# Designing a minibinder against a Microcystis MafI family immunity protein

Target, a MafI family immunity protein from Microcystis (possibly a single domain): MQNRLVKTSYKLIKSKLNEVILLTREVMQETQIEFVRSYIDAGEWRLAIETLCDILYEDELPISATAYSLIQEISSSLDLKNSVWEILKPQVLITVPFPTR

Starting minibinder, 77 residues: MPEFSPEEEKEIRKEARNILYAVYAPAYMEALAELREKRGRGEITEEETREIMKRRPREIVEDLAERLRRELARRRA

Predicted structure:
Amino acid sequence: MQNRLVKTSYKLIKSKLNEVILLTREVMQETQIEFVRSYIDAGEWRLAIETLCDILYEDELPISATAYSLIQEISSSLDLKNSVWEILKPQVLITVPFPTR
Amino acid sequence: MPEFSPEEEKEIRKEARNILYAVYAPAYMEALAELREKRGRGEITEEETREIMKRRPREIVEDLAERLRRELARRRA
């Protein structure tokens, strides 16, 4: 019972993390994506999401409201402090995600 | 010659981060594997693992930024 719940959470969280990568790849460099993806693939999901947020914040990268909401959902599922994602709120695009180039 | 404008400092630190991501990621996977083995043995916690893995990139960026400052100052001379 407990193992089945953990397995379901594992697949769901990893899937959501991969979705966040897709939503943010237009504003991130491939080396940044590979850095975060390495943590995702290793199963270090708290570290992955914390690192993703640090990259987005430090490089001042804009993100969609959809990406922000998903980051919040993942972070809450992993019992991370609100400050991990809330620093990104000023960088959220409200209206239109643009192709970057 | 350590006087760089705020904008120059921002660009220096951004370049240091780019070098970190491009060059040091494989070394981080090796370090993570070692910490995960220690964690499996109960020698460190998951939280301690995350703290170690987060502290090291900050230190590397600071070192790279300093090296970049020195190189830029030399090129201006």
């Amino acid at each position: 019972m407990q193992n089945r719940l953990v397995k379901t959470s594992y697949k769901l969280i990893k899937s959501k993390l991969n979705e966040v990568i897709l939503l943010t790849r237009e504003v991130m460099q491939e080396t940044q994506i590979e850095f975060v993806r390495s943590y995702i693939d290793a199963g270090e999901w708290r570290l992955a999401i914390e690192t993703l947020c640090d990259i987005l914040y430090e490089d001042e990268l804009p993100i969609s409201a959809t990406a922000y909401s998903l980051i919040q959902e993942i972070s809450s599922s992993l019992d991370l402090k609100n400050s991990v994602w809330e620093i990104l709120k000023p960088q959220v695009l409200i209206t239109v995600p643009f192709p970057t180039r | 010659m350590p006087e760089f404008s705020p904008e120059e400092e921002k660009e220096i630190r951004k370049e240091a981060r780019n070098i970190l991501y491009a060059v040091y990621a494989p070394a981080y996977m090796e370090a993570l594997a070692e910490l995960r083995e220690k964690r499996g043995r109960g020698e460190i916690t998951e939280e301690e693992t995350r703290e170690i893995m987060k502290r090291r990139p900050r230190e590397i960026v600071e070192d790279l930024a300093e090296r970049l400052r020195r190189e830029l100052a030399r090129r201006r001379a």

The site on the target was mostly helical. It combined an aromatic patch around F35 and Y39 with acidic residues, including E44, E50, D54, E58, D59 and E60, and the basic R46. The binder faced it with two helices.

All structures and binding outcomes here were computed, and none was measured in an assay. Each mutant was made from the incumbent, the best design up to that point, and compared with it.

## Along binder helix 1

K10H had no expected effect on affinity. Binder K10 had formed a salt bridge with target E60, and the histidine rested against that glutamate instead, suggesting that the charge pair contributed little. The starting design remained the incumbent.

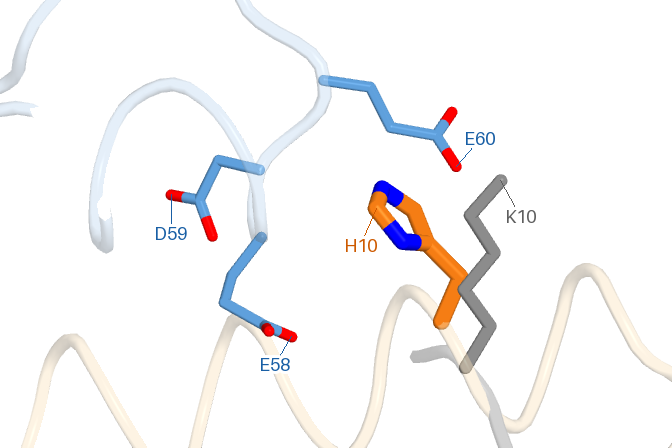
K10H near target E58, D59 and E60, with the old side chain gray, the new one orange and target residues blue. Each close-up shows one of several predicted models, with close polar atoms joined by dashes; a bond that most other predictions lack is treated as absent in the text.

Carrying R39Y, the binder was predicted to be weaker than the incumbent. The arginine's salt bridge to target E44 disappeared, the tyrosine found no lasting partner, and binder R50 stopped packing against target E50. A positive charge probably suited this position better than a neutral ring, and R39 stayed.

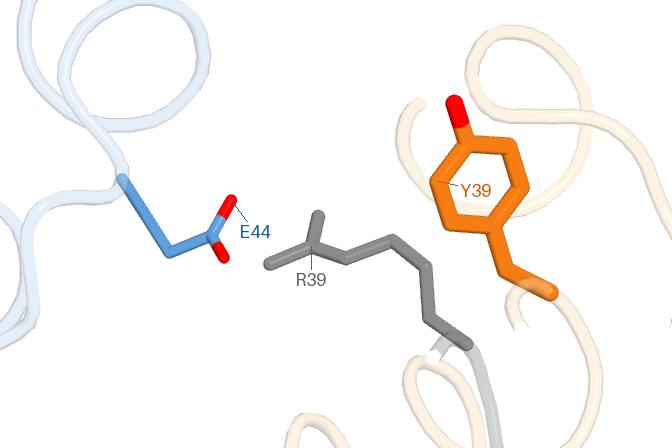
R39Y with target E44.

With A22N in place, the modelled binder engaged the target far worse than the incumbent did. The alanine had only grazed target T31, yet the mutant could not be placed on the target with confidence. There may have been no room for a larger, polar side chain. A22 was retained.

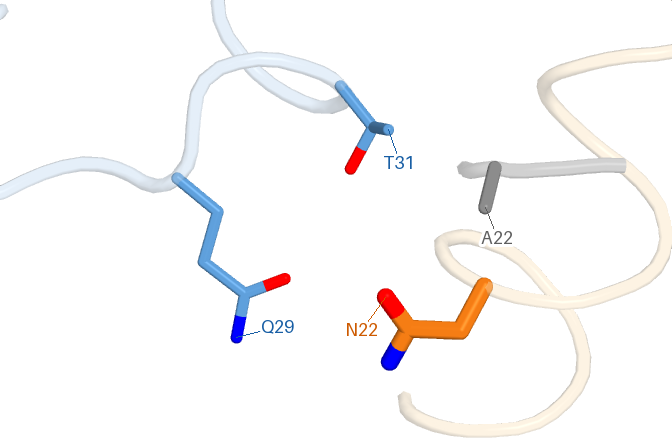
A22N with target Q29 and T31.

By the prediction, L32K was a large loss for binding. Binder L32 had lain against target Y39 and E44, whereas the mutant had no reliable binding geometry. Although lysine can pair with glutamate, the cost of burying its charge beside the aromatic patch may have outweighed any attraction. The leucine stayed.

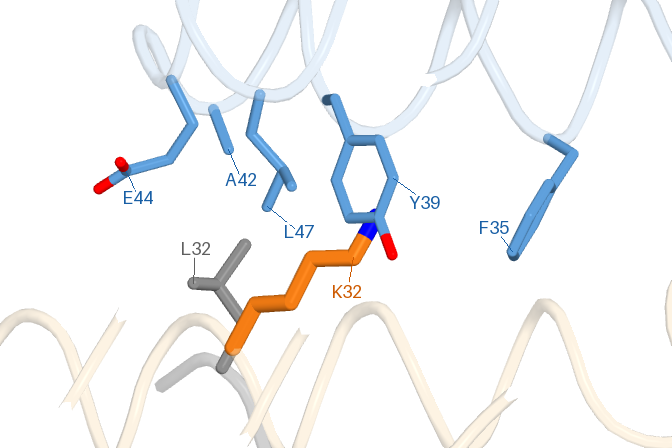
L32K laid onto the earlier design's pose, with target F35, Y39, A42, E44 and L47.

N18D was predicted to be neutral for binding relative to the incumbent. The asparagine had brushed target Q29, and the aspartate made no persistent contact. Binder R36 and R50 lost their packing against target E44 and E50 respectively, at no evident cost. The mutation was not adopted.

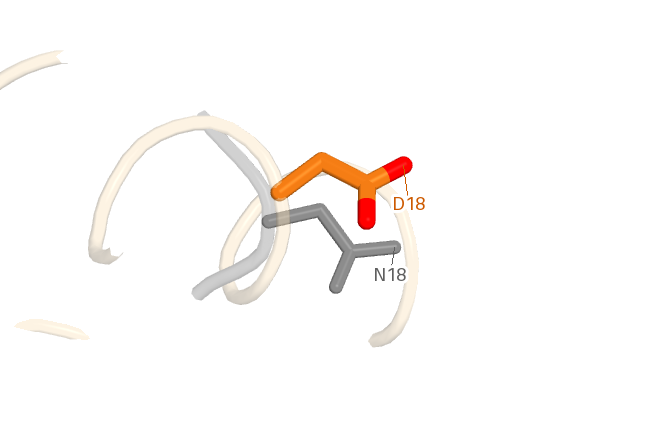
N18D with the old binder laid onto the new pose and no target residue close enough to draw.

## Both helices, facing the aromatic patch and nearby charges

Computed binding after Y21F and M53L together was sharply reduced. Binder Y21, on helix 1, had nestled among target T31, Q32, F35 and I55, while M53, on helix 2, had touched target Y39 and L47. The double mutant gave no trustworthy complex and was dropped. Either the missing hydroxyl or the less flexible, branched leucine could have mattered, but neither mutation was tested alone.

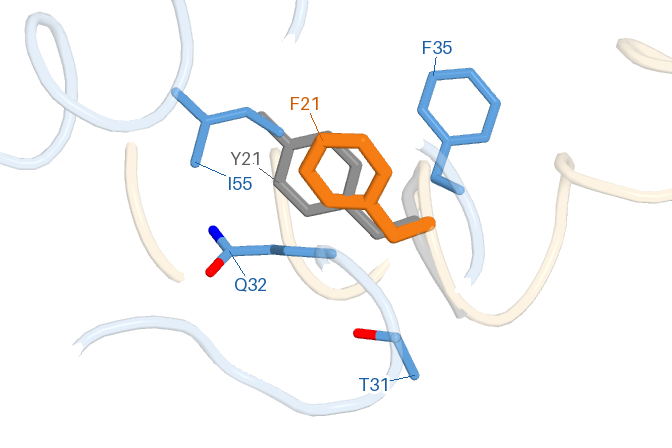
Y21F, one of the paired mutations, with target T31, Q32, F35 and I55.

The predicted effect of R50K on affinity was detrimental. On helix 2, the lysine kept the arginine's salt bridge to target E50 and its packing against target L47 and E50. It no longer touched target R46, which also removed a close approach of like charges, so the contacts did not clearly explain the loss. The incumbent stood.

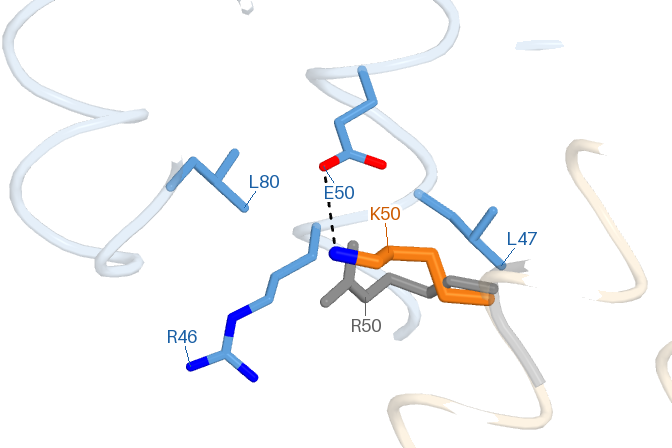
R50K with target R46, L47, E50 and L80.

The R36W mutant was expected to bind more weakly than the incumbent. From helix 1, R36 had hydrogen-bonded to the backbone of target A42 and lain against target E44 in a salt bridge. The mutant's placement was uncertain, but a bulky, rigid ring was plausibly a poor substitute in this polar spot. It was not kept.

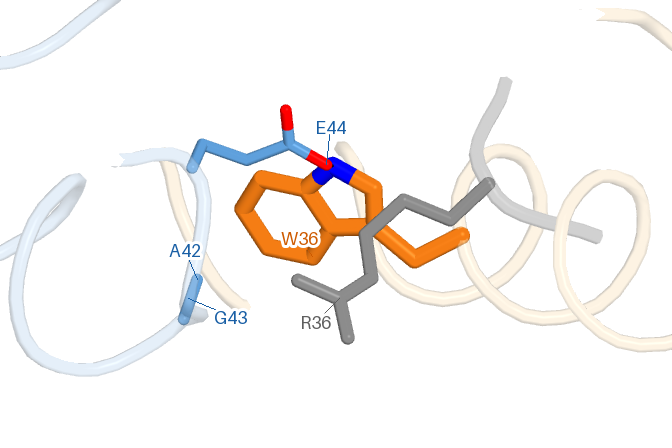
R36W with target A42, G43 and E44.

With M29F in place, the target was predicted to be engaged better. The helix 1 methionine had contacted target S38 and Y39, and phenylalanine kept both while reaching F35, probably because a broad ring fitted the aromatic patch well. Binder Y28 gained packing and a hydrogen bond with target Y39, and binder K14 met target D59. In exchange, binder E46 lost its salt bridge to target R46, and binder R50 and M53 lost packing against target E50 and Y39 respectively. This mutant became the incumbent.

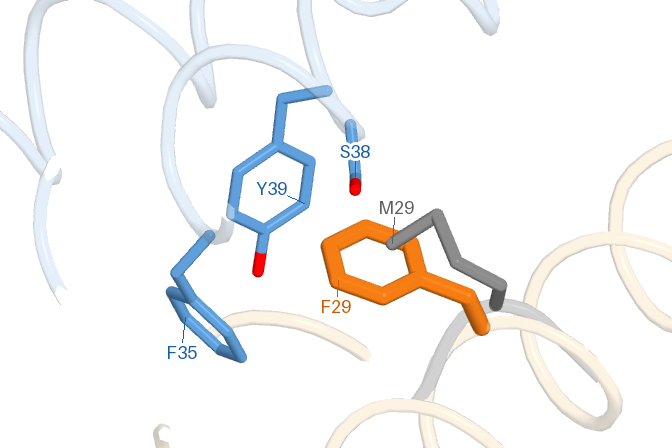
M29F with target F35, S38 and Y39.

As modelled, Y21Q was a loss for binding. Glutamine still touched target Q32 and F35 but gave up the tyrosine's contacts with T31 and I55. The ring's breadth seemed necessary to span this surface, and Y21 stayed.

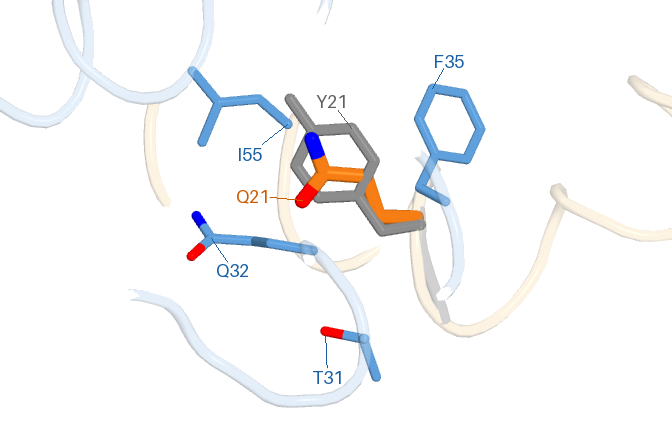
Y21Q with target T31, Q32, F35 and I55.

Relative to the incumbent, E46Q was computed to be neutral for binding. By then binder E46, on helix 2, had no stable target contact, and the glutamine only skimmed target R46. Removing the charge apparently changed little, and the mutation was not carried forward.

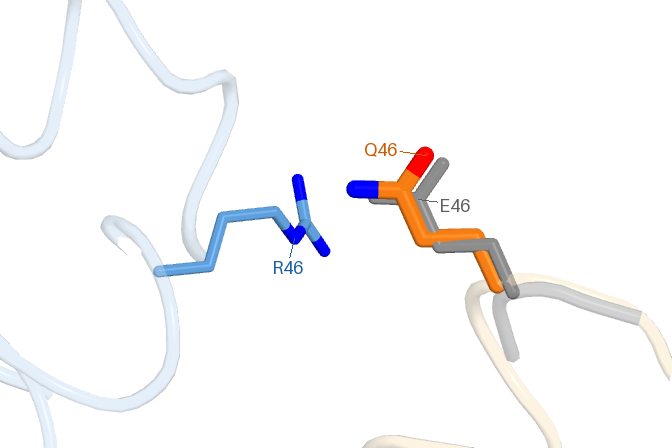
E46Q with target R46.

Predicted binding after L20I was greatly reduced. In the incumbent, L20 on helix 1 leaned on target F35, but isoleucine held no steady contact, and binder Y28 lost its packing and hydrogen bond with target Y39. Gains elsewhere did not compensate: binder N18 hydrogen-bonded to target Q29, binder E46 paired with target R46, and binder M53 touched target Y39. Branching next to the backbone may have kept the side chain from reaching F35. L20 was retained.

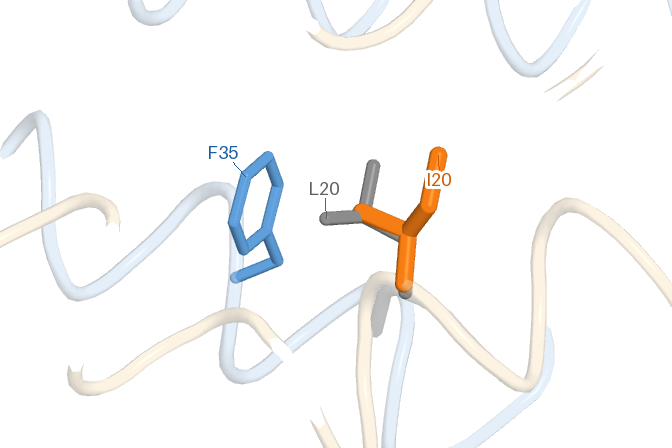
L20I with target F35.

The expected effect of L20V on affinity was detrimental, though less so than that of L20I. Valine also lost target F35, while binder E46 gained a salt bridge to target R46 and binder K54 gained packing against target E50. Both β-branched residues thus seemed to lack leucine's reach. Valine spared the contacts of binder Y28, which perhaps explained its smaller penalty. The leucine again stayed.

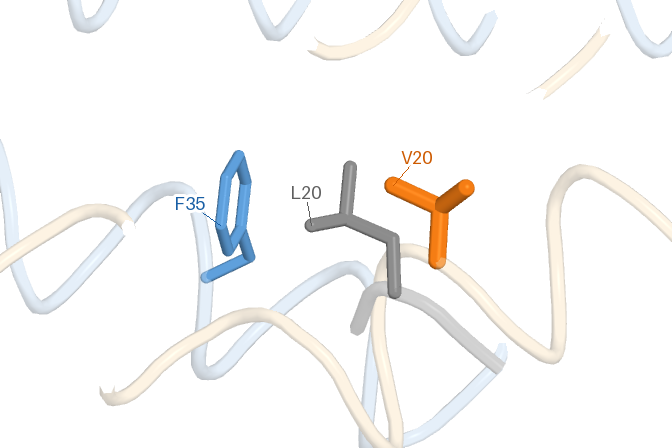
L20V with target F35.

## The charged flanks and the patch between them

Carrying R17N, the binder was modelled as weaker than the incumbent. The helix 1 arginine had lain along target E58 and formed a salt bridge with D59, whereas asparagine held neither. This acidic stretch appeared to favor a long, positive side chain, and R17 was kept.

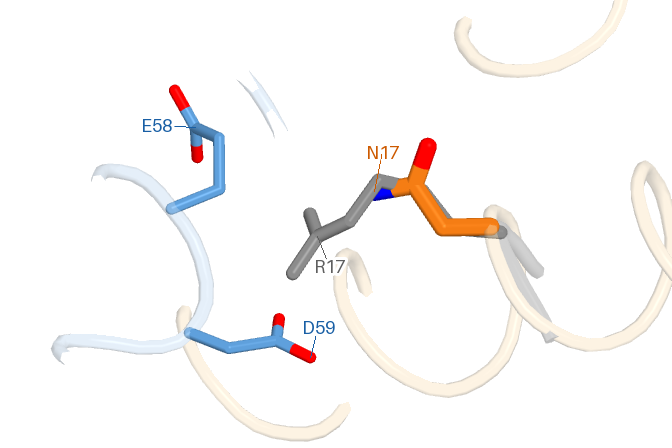
R17N with target E58 and D59.

With R36Q and R50E both in place, predicted engagement of the target improved. Binder Q36 preserved the hydrogen bond to the backbone of target A42 and replaced the salt bridge to target E44 with a hydrogen bond. At binder position 50, arginine had paired with target E50 while sitting near the like-charged target R46. Glutamate reversed this, pairing with R46 while sitting near the target's E50. Neither mutation was isolated, so the credit belonged to the pair, which entered the incumbent.

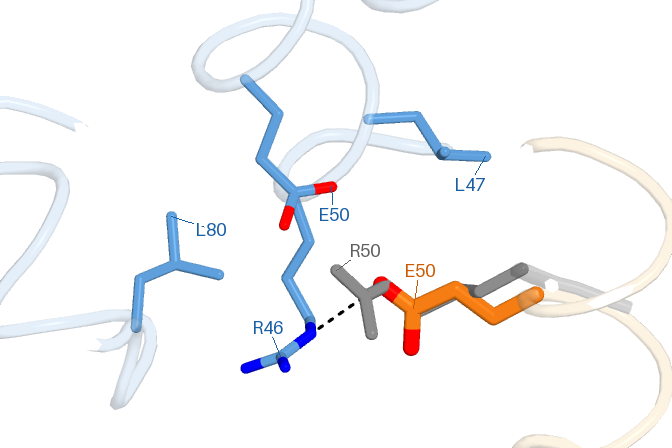
R50E, one of the paired mutations, with target R46, L47, E50 and L80.

In the prediction, F29I was a large loss for binding. Isoleucine retained target S38 but lost F35 and Y39, and binder L20 and M53 came away from target F35 and E44 respectively. Binder R17 gained a salt bridge to target E58, while binder E50 settled against target R46 and neared the like-charged E44. A smaller, branched side chain probably could not cover the aromatic patch, and F29 stayed.

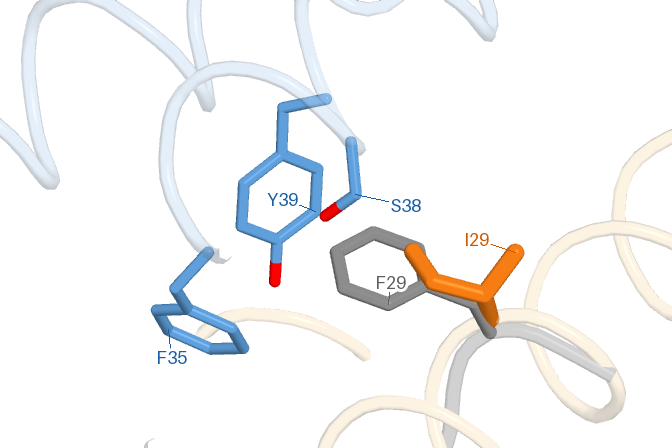
F29I with target F35, S38 and Y39.

P57R was predicted to benefit binding relative to the incumbent. The helix 2 proline had scarcely reached target Y39, whereas arginine formed salt bridges with target D54 and E58. Binder R17 also paired with E58, binder E50 moved against target R46 and close to E44, and binder M53 lost target E44. The new charge pairs were the likeliest cause, although removing a proline may also have steadied the helix. This mutant became the incumbent.

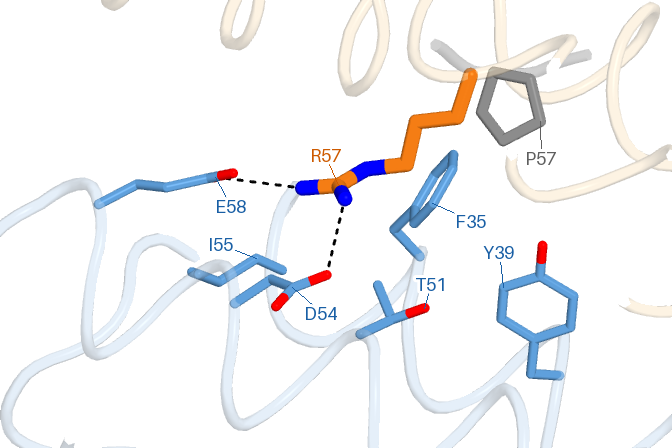
P57R with target F35, Y39, T51, D54, I55 and E58.

After E46Q, retried in this background, computed binding was essentially unchanged. The glutamate had made only glancing contact with target R46, and the glutamine hydrogen-bonded to target E44. That bond brought no evident advantage, and the incumbent stood.

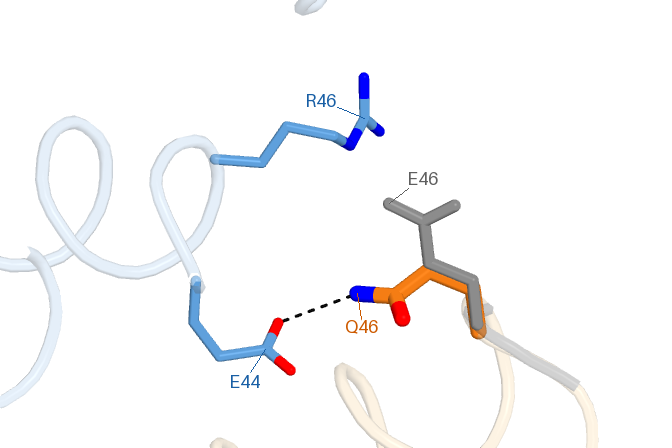
E46Q with target E44 and R46.

## The whole interface

The best design overall carried M29F, R36Q, R50E and P57R. It was predicted to bind far better than the starting design, with a confidently modelled interface.

Final sequence: MPEFSPEEEKEIRKEARNILYAVYAPAYFEALAELQEKRGRGEITEEETEEIMKRRRREIVEDLAERLRRELARRRA

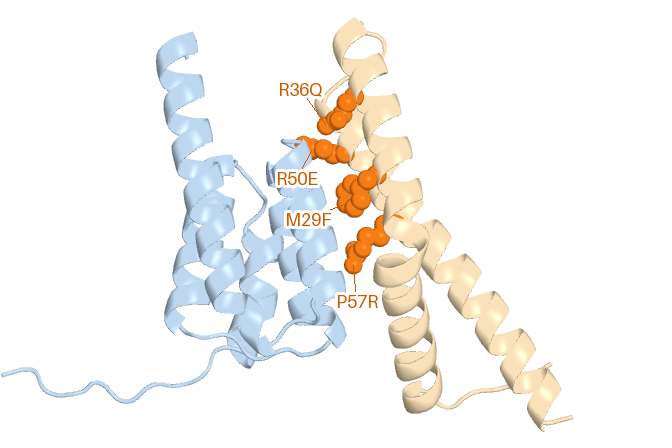
The final complex, with the target pale blue, the binder pale orange and side chains that differ from the start as orange spheres.

The predictions favored a binder that covered target F35 and Y39 with aromatic and nonpolar side chains: L20, Y21, A25, Y28, F29 and L32. Shape mattered as well as hydrophobicity, since phenylalanine beat methionine at binder position 29, and β-branched residues did poorly at both 20 and 29.

Around that patch, the predictions favored long, positive side chains facing the target's acids: binder R17 at E58 and D59, R39 at E44, and R57 at D54 and E58. Binder Q36, bonding to target A42 and E44, was favored jointly with binder E50 opposite target R46. Binder positions 10, 18 and 46 were indifferent to the mutations tried.

The changes to avoid in the binder, by these predictions, were replacing the small A22 with asparagine, putting lysine at 32 or 50, putting tryptophan at 36, giving up the ring at 21 or the arginines at 17 and 39, and combining Y21F with M53L.